The binder covers a surface built mainly from β-strands, where leucine and valine side chains lie beside backbone groups available for hydrogen bonding, with an acidic loop nearby. The target is a carboxypeptidase regulatory-like domain-containing protein from a Deltaproteobacteria bacterium, and the binder is a nanobody. All structures and all gains or losses in binding described here are computed, and none has been checked by experiment.

Target sequence: MSFARLLAPLALLSAFTACFEKEVGCDDYAAASVQLALVNEAGDPVSGASVIATTEDGDIVCEDWDSSGVYTCGYEVSGLFVITIEAEGYDPLELELEVGLTDDECHVETVQATVVLIAPAP

Starting nanobody: QVQLQESGGGLVQAGGSLRLSCAASGRTSGIPYMAWFRQTPGKEREFVAAIDLPGHVTLYADSVKGRLTISRGNAKNTVSLQMNVLKPDDTAVYYCAAEDIFGPYYADYWGQGTQVTVSS

Here is the predicted structure of the unmutated complex.
């Protein structure tokens, strides 16, 4: 089977290779690297926090797009994340976690964690 | 150099509950995270849940969210796994683990495992 050296616009790779033969294509979606649900001791969501993830490639501001208390730290970034969490009225917290890849290495496997923020002792 | 001892496994009917415990001993300073994994015969170990030592950060596998709860135990360097609404698919050897880096992928230290059997 002669595949022509046709370099006409390769703007689109086939998305579905379930019946794989020759070419491995990845899906076009971008997986979140880390999602953190921040809650207080009562279990209520905490929005408005400053959440910064430091990675080998630089810092990522983790975004709570809809003020739900769920912070997304990057897309398709793997490796070690050092995440610093600061929210008014709560003790700061730092955690280290690792984001791996899916078996086919096309996407990160999203790490979804819940973080309980603790108010300072009175 | 870290030793992990699981307890609390056993036989339970579907819909029932069990509480697993794990105690860490030996050189435990600098081990920030503990976790539970499980394994059925012929399959690789699968992540269940992880917790940091203060008990502030938790991570769960999707298959167990809402039914299994990891928490810090009452004694120093212990964790518990509360298992509710158990299903036959939860039948496995449950391993306690200690991790240097938080995550569902691997652990640095492993216990010997405790059998959980859920009858239909």

Residues are numbered sequentially along each chain, not by an antibody scheme. In the binder's CDR2 loop, His56 and Thr58 pair their backbones with target Val116 and Thr114, while Val57 and Leu59 cover hydrophobic side chains. In CDR3, Phe102 pairs with the backbone of target Glu96 and Glu98, and Ile101, Tyr105 and Tyr106 add neighbouring contacts. Each step makes substitutions in the reference, the best design so far, which is initially this starting nanobody.

## Step 1: Val57→Met and Phe102→Tyr

With Val57→Met and Phe102→Tyr, the design scores below the reference. Binder Val57 rests against target Leu93, Leu95 and Val115, and binder Phe102 against target Leu97. The variant has no reliable pose, so its contacts are unknown. A longer methionine may fit poorly, or the tyrosine hydroxyl may be unwelcome beside a nonpolar surface.

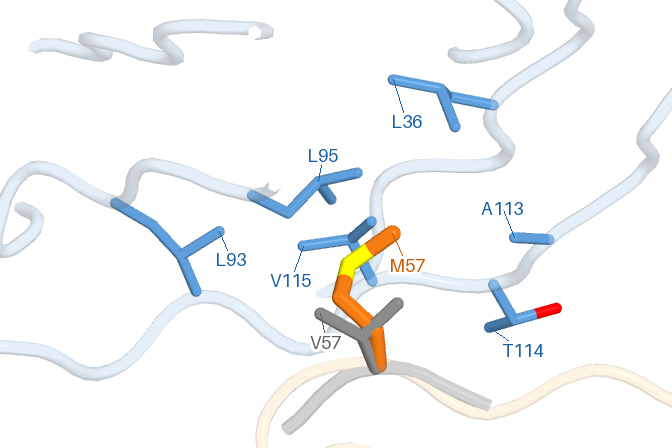
Val57→Met laid onto the reference pose, with the old side chain gray, the new one orange and target residues, including Leu93, Leu95 and Val115, blue. Each close-up shows one of several predicted models, with close polar atoms joined by dashes; the discussion ignores those that don't recur across predictions.

## Step 2: Thr58→Arg and Pro104→Glu

Combining Thr58→Arg with Pro104→Glu makes predicted binding much weaker. Binder Thr58 bonds to the backbone of target Thr114, whereas binder Pro104 has no consistent partner. The variant cannot be placed with confidence. Arginine might disturb strand pairing, and glutamate might loosen CDR3 or be repelled by the acidic target.

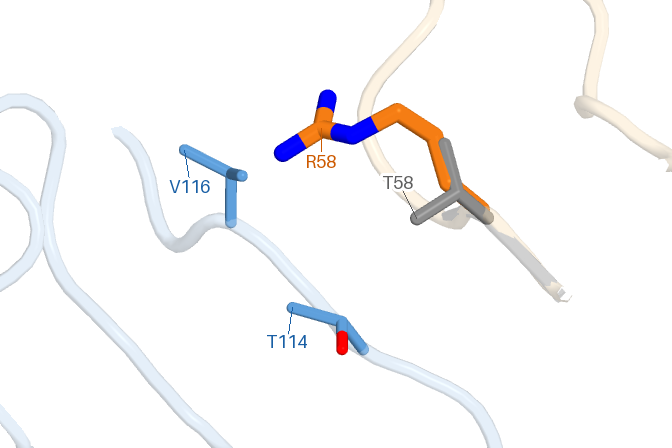
Thr58→Arg overlaid on the reference pose beside target Thr114 and Val116.

## Step 3: Phe102→Lys

On Phe102→Lys alone, the modelled interface deteriorates. Phenylalanine combines backbone hydrogen bonds with a side chain lying on target Leu97. Lysine could in principle keep those bonds, but no dependable pose emerges. A plausible cost is bringing a charge against leucine, even with glutamates on either side.

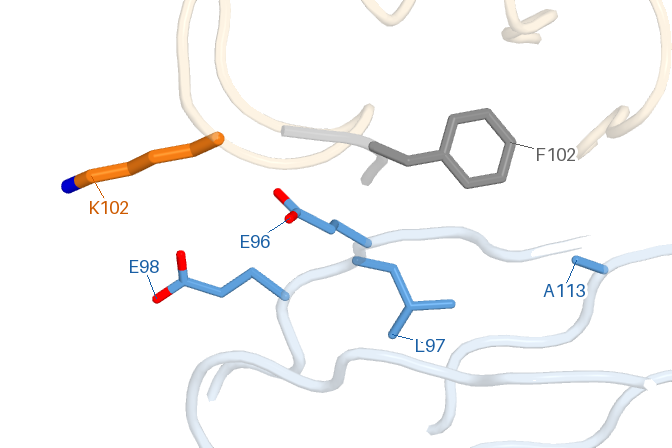
Phe102→Lys on the reference pose, with target Glu96, Leu97 and Glu98.

## Step 4: His56→Gly

The His56→Gly variant scores far below the reference. Histidine pairs with the backbone of target Val116 and leans on target Ile118. Where the variant sits is uncertain, but glycine has no side chain to cover Ile118, and its flexibility probably makes backbone pairing more costly.

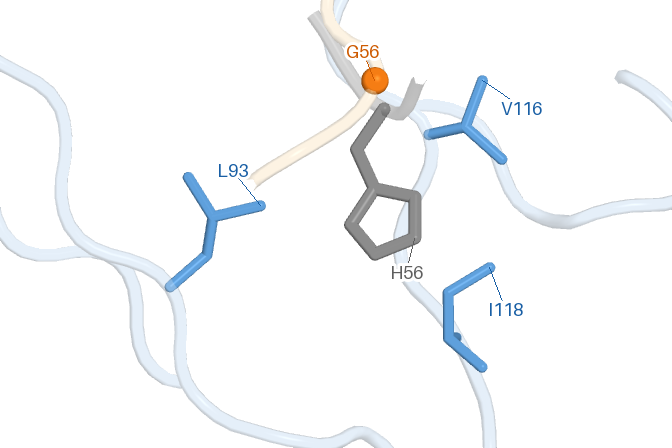
His56→Gly superimposed on the reference pose near target Leu93, Val116 and Ile118.

## Step 5: Val57→Asp and Thr58→Ser

After Val57→Asp and Thr58→Ser, the modelled interface deteriorates sharply. The original residues cover target Leu93, Leu95 and Val115 and pair with target Thr114, while their replacements have no trustworthy placement. Burying aspartate in that hydrophobic patch would be expensive, although serine's weaker preference for strands may also contribute.

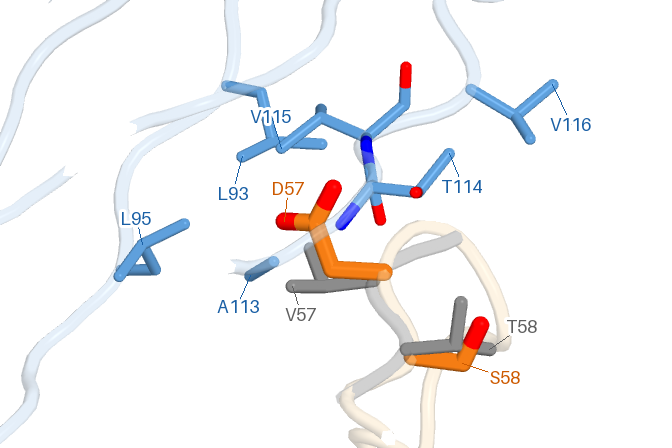
Val57→Asp and Thr58→Ser on the reference pose, facing target Leu93, Leu95, Thr114 and Val115.

## Step 6: His56→Tyr and Tyr105→Lys

His56→Tyr together with Tyr105→Lys gives weaker predicted binding. In the reference, binder His56 touches target Ile118, and binder Tyr105 lies along target Glu98, Val99 and Gly100, hydrogen bonding to the Gly100 backbone. Either set of contacts could suffer, and the new pose is too uncertain to say which.

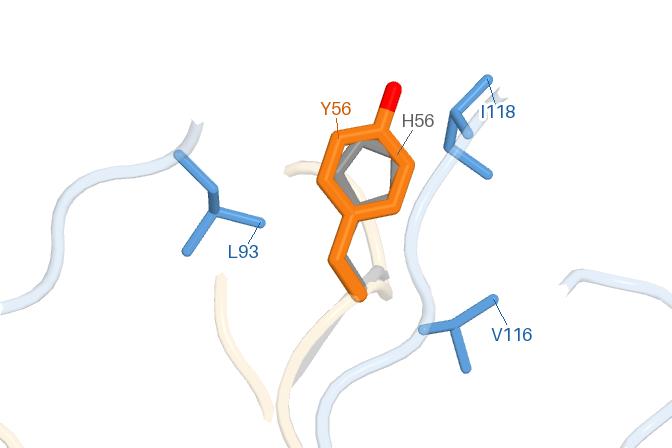
His56→Tyr with target Leu93, Val116 and Ile118.

## Step 7: Tyr33→Arg

Tyr33→Arg, in CDR1, scores below the reference. Tyrosine hydrogen bonds to the backbone of target Glu96, and the arginine variant settles into no convincing pose. This suggests that a well-positioned hydrogen-bonding group matters more here than a charge opposite to the target's.

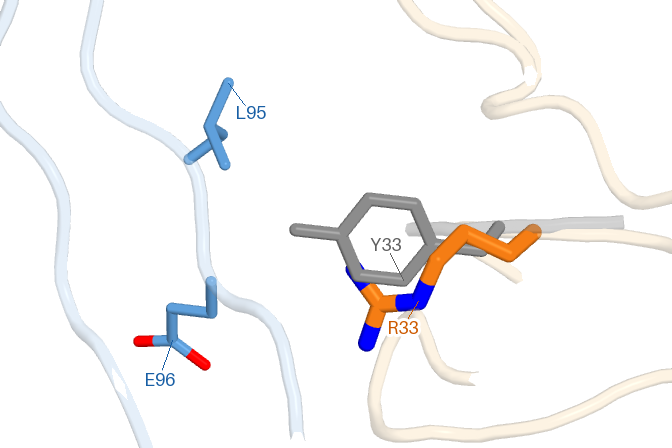
Tyr33→Arg next to target Leu95 and Glu96.

## Step 8: Phe102→Thr and Tyr106→Gly

With Phe102→Thr and Tyr106→Gly, predicted binding is far weaker. Binder Phe102 covers target Leu97, and binder Tyr106 hydrogen bonds to target Glu98. The new contacts are unresolved. Threonine offers less nonpolar surface, while glycine removes a side chain and may slacken the loop, so either could be responsible.

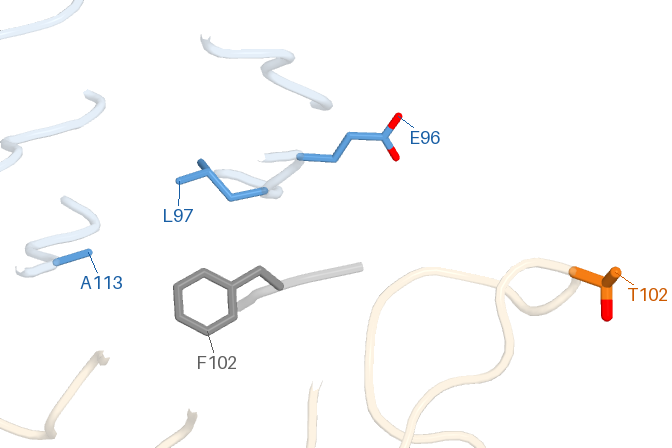
Phe102→Thr laid onto the reference pose by target Glu96, Leu97 and Ala113.

## Step 9: Thr58→Ala

When Thr58→Ala is made alone, the modelled interface deteriorates. Threonine's bond to target Thr114 uses backbone atoms that alanine also has, yet the variant lacks a well-defined pose. Threonine branches at its β-carbon and favors extended conformations, so it may hold the backbone ready for pairing.

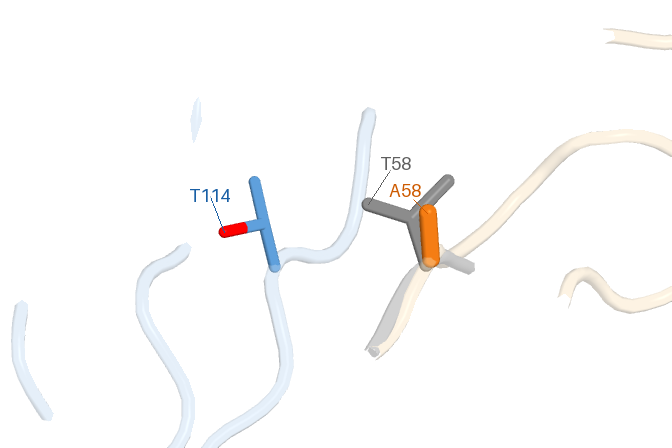
Thr58→Ala on the reference pose, opposite target Thr114.

## Step 10: Thr58→Tyr

Thr58→Tyr also scores below the reference, which remains the starting nanobody. The pose is too doubtful to show whether pairing with target Thr114 survives. Since both smaller and larger residues fall short, threonine's particular shape or hydroxyl placement may be what counts.

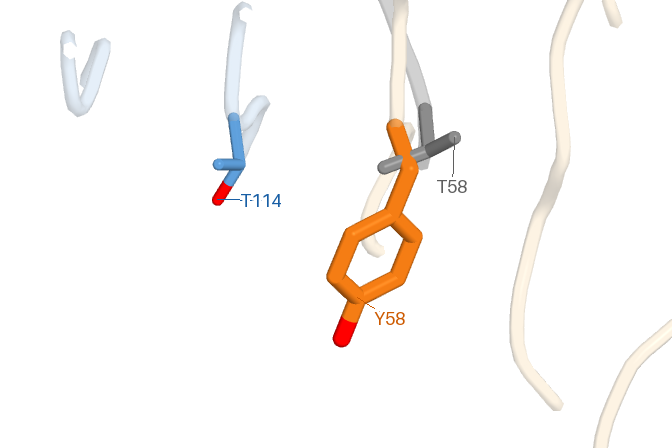
Thr58→Tyr beside target Thr114.

## Step 11: Phe102→Leu

With Phe102→Leu, predicted binding is much stronger, and this design becomes the reference. Leucine keeps the backbone bonds to target Glu96 and Glu98 and still rests on target Leu97, so the contacts alone do not explain the gain. It may simply fit better than a flat ring while staying fully nonpolar, unlike the lysine, threonine and tyrosine tried earlier.

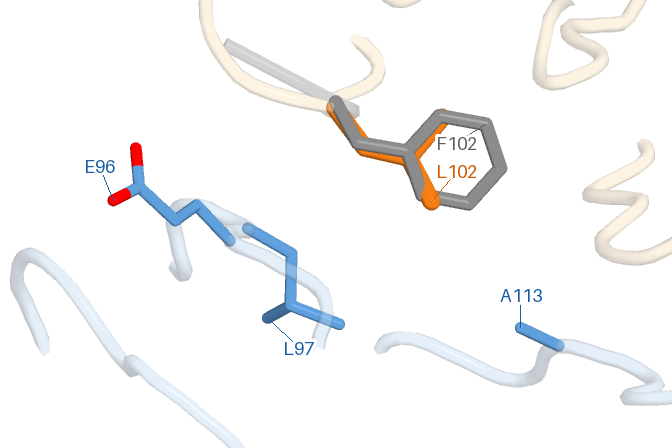
Phe102→Leu among target Glu96, Leu97 and Ala113.

## Step 12: Gly103→Asn and Tyr105→Arg

Adding Gly103→Asn and Tyr105→Arg improves the modelled interface, and both are carried forward with Leu102. Binder Gly103 only grazes target Glu98, whereas asparagine packs against it. Binder Tyr105 contacts target Val99 and Gly100; arginine instead hydrogen bonds to the backbone of target Leu101 and forms salt bridges with target Asp103 and Glu109. Elsewhere, binder Ile101 loses a contact with target Glu98.

Arginine's broad, positively charged end seems well suited to this acidic loop. Lysine at this position belongs to a lower-scoring pair in step 6, but neither step isolates position 105, and asparagine may share the credit here.

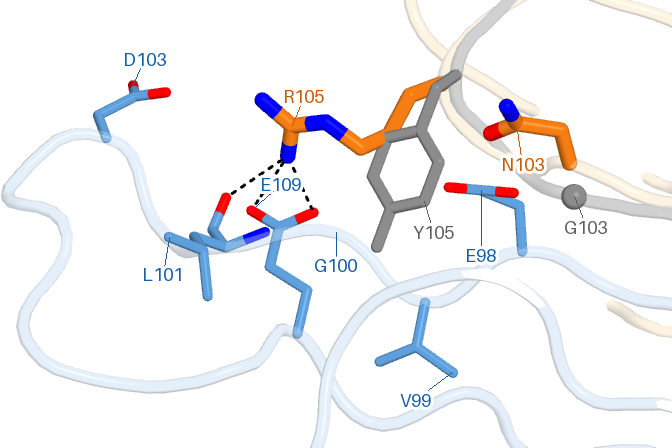
Gly103→Asn and Tyr105→Arg with target Glu98, Leu101, Asp103 and Glu109.

## Step 13: Gly30→Ser and Pro104→Gln

The design with Gly30→Ser and Pro104→Gln scores above the reference and replaces it. Binder Pro104 only brushes target Glu98 and Val111, while glutamine settles against Val111. Binder position 30 has no lasting target contact before or after. The added packing may explain the gain, though serine could help indirectly by steadying CDR1.

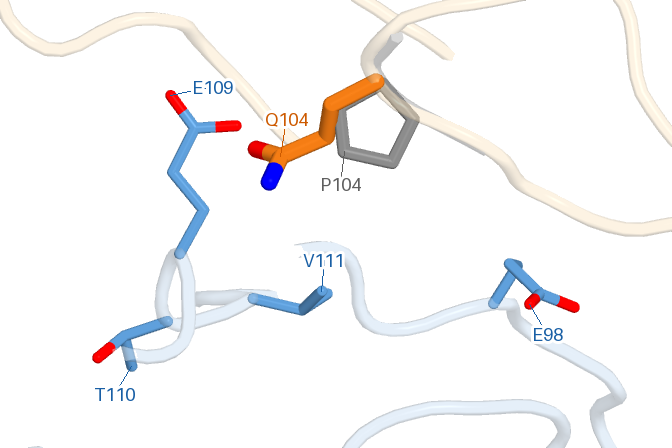
Pro104→Gln near target Glu98, Glu109, Thr110 and Val111.

## Step 14: Tyr33→Trp and Ile101→Pro

Tyr33→Trp and Ile101→Pro leave predicted binding much weaker, so the reference stands. Binder Tyr33 bonds to the backbone of target Glu96, and binder Ile101 sits against target Leu80, Glu96 and Leu97. No clear pose is found for the variant. Tryptophan lacks tyrosine's hydroxyl, and proline could both reduce packing and distort the backbone beside binder Leu102.

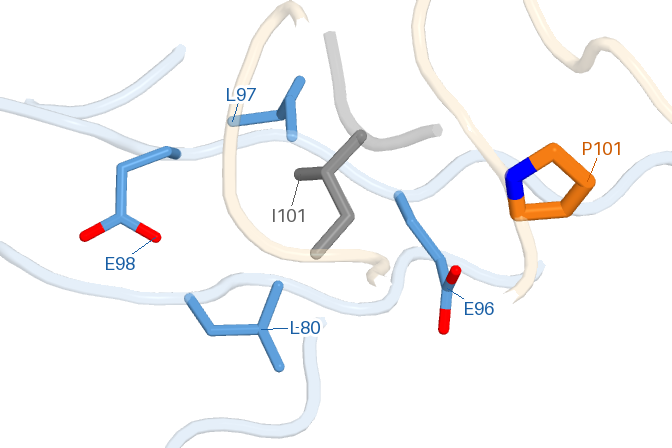
Ile101→Pro overlaid on the reference pose, with target Leu80, Glu96, Leu97 and Glu98.

## Step 15: Pro32→Tyr and His56→Leu

Under Pro32→Tyr and His56→Leu, the modelled interface deteriorates greatly, and neither is kept. Binder Pro32 makes no persistent target contact, while binder His56 engages target Val116 and Ile118. The variant's contacts cannot be assigned. Losing proline may reshape CDR1, or leucine may fail to reproduce histidine's fit.

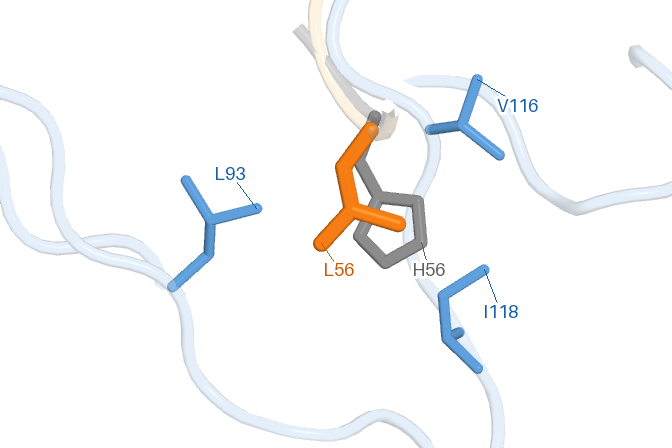
His56→Leu on the reference pose, alongside target Leu93, Val116 and Ile118.

## The resulting design

The best design is the one from step 13, carrying Gly30→Ser, Phe102→Leu, Gly103→Asn, Pro104→Gln and Tyr105→Arg. It scores far above the starting nanobody, and its interface is predicted with confidence.

Final sequence: QVQLQESGGGLVQAGGSLRLSCAASGRTSSIPYMAWFRQTPGKEREFVAAIDLPGHVTLYADSVKGRLTISRGNAKNTVSLQMNVLKPDDTAVYYCAAEDILNQRYADYWGQGTQVTVSS

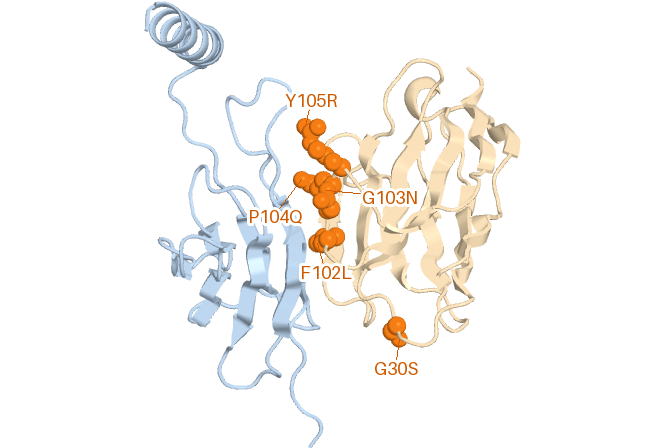
The whole final complex, with the target pale blue, the binder pale orange and side chains that differ from the start as orange spheres.

## What this target wants

The predictions favor a binder that pairs its backbone with two target strands and covers the adjoining hydrophobic side chains. In CDR2, that means His56 and Thr58 opposite target Val116 and Thr114, with nonpolar Val57 over target Leu93, Leu95 and Val115. Binder Tyr33 supplies a hydrogen bond to the target Glu96 backbone. Binder Leu59 and Lys65 also contact the target around Gln112, though neither is varied.

In CDR3, the models favor aliphatic Ile101 and Leu102 against target Leu97, with leucine the one substitution shown to help by itself. They also favor Asn103 beside target Glu98, Gln104 on target Val111, and Arg105 reaching target Asp103 and Glu109, although each arrives as part of a pair.

The predictions argue against glycine at binder position 56, replacing Thr58, and putting charge on the hydrophobic contacts at position 102 and probably 57. Positive charge is no general remedy for this acidic target: Arg33 and Lys102 each weaken predicted binding, and the favored arginine is the one that reaches the acidic loop.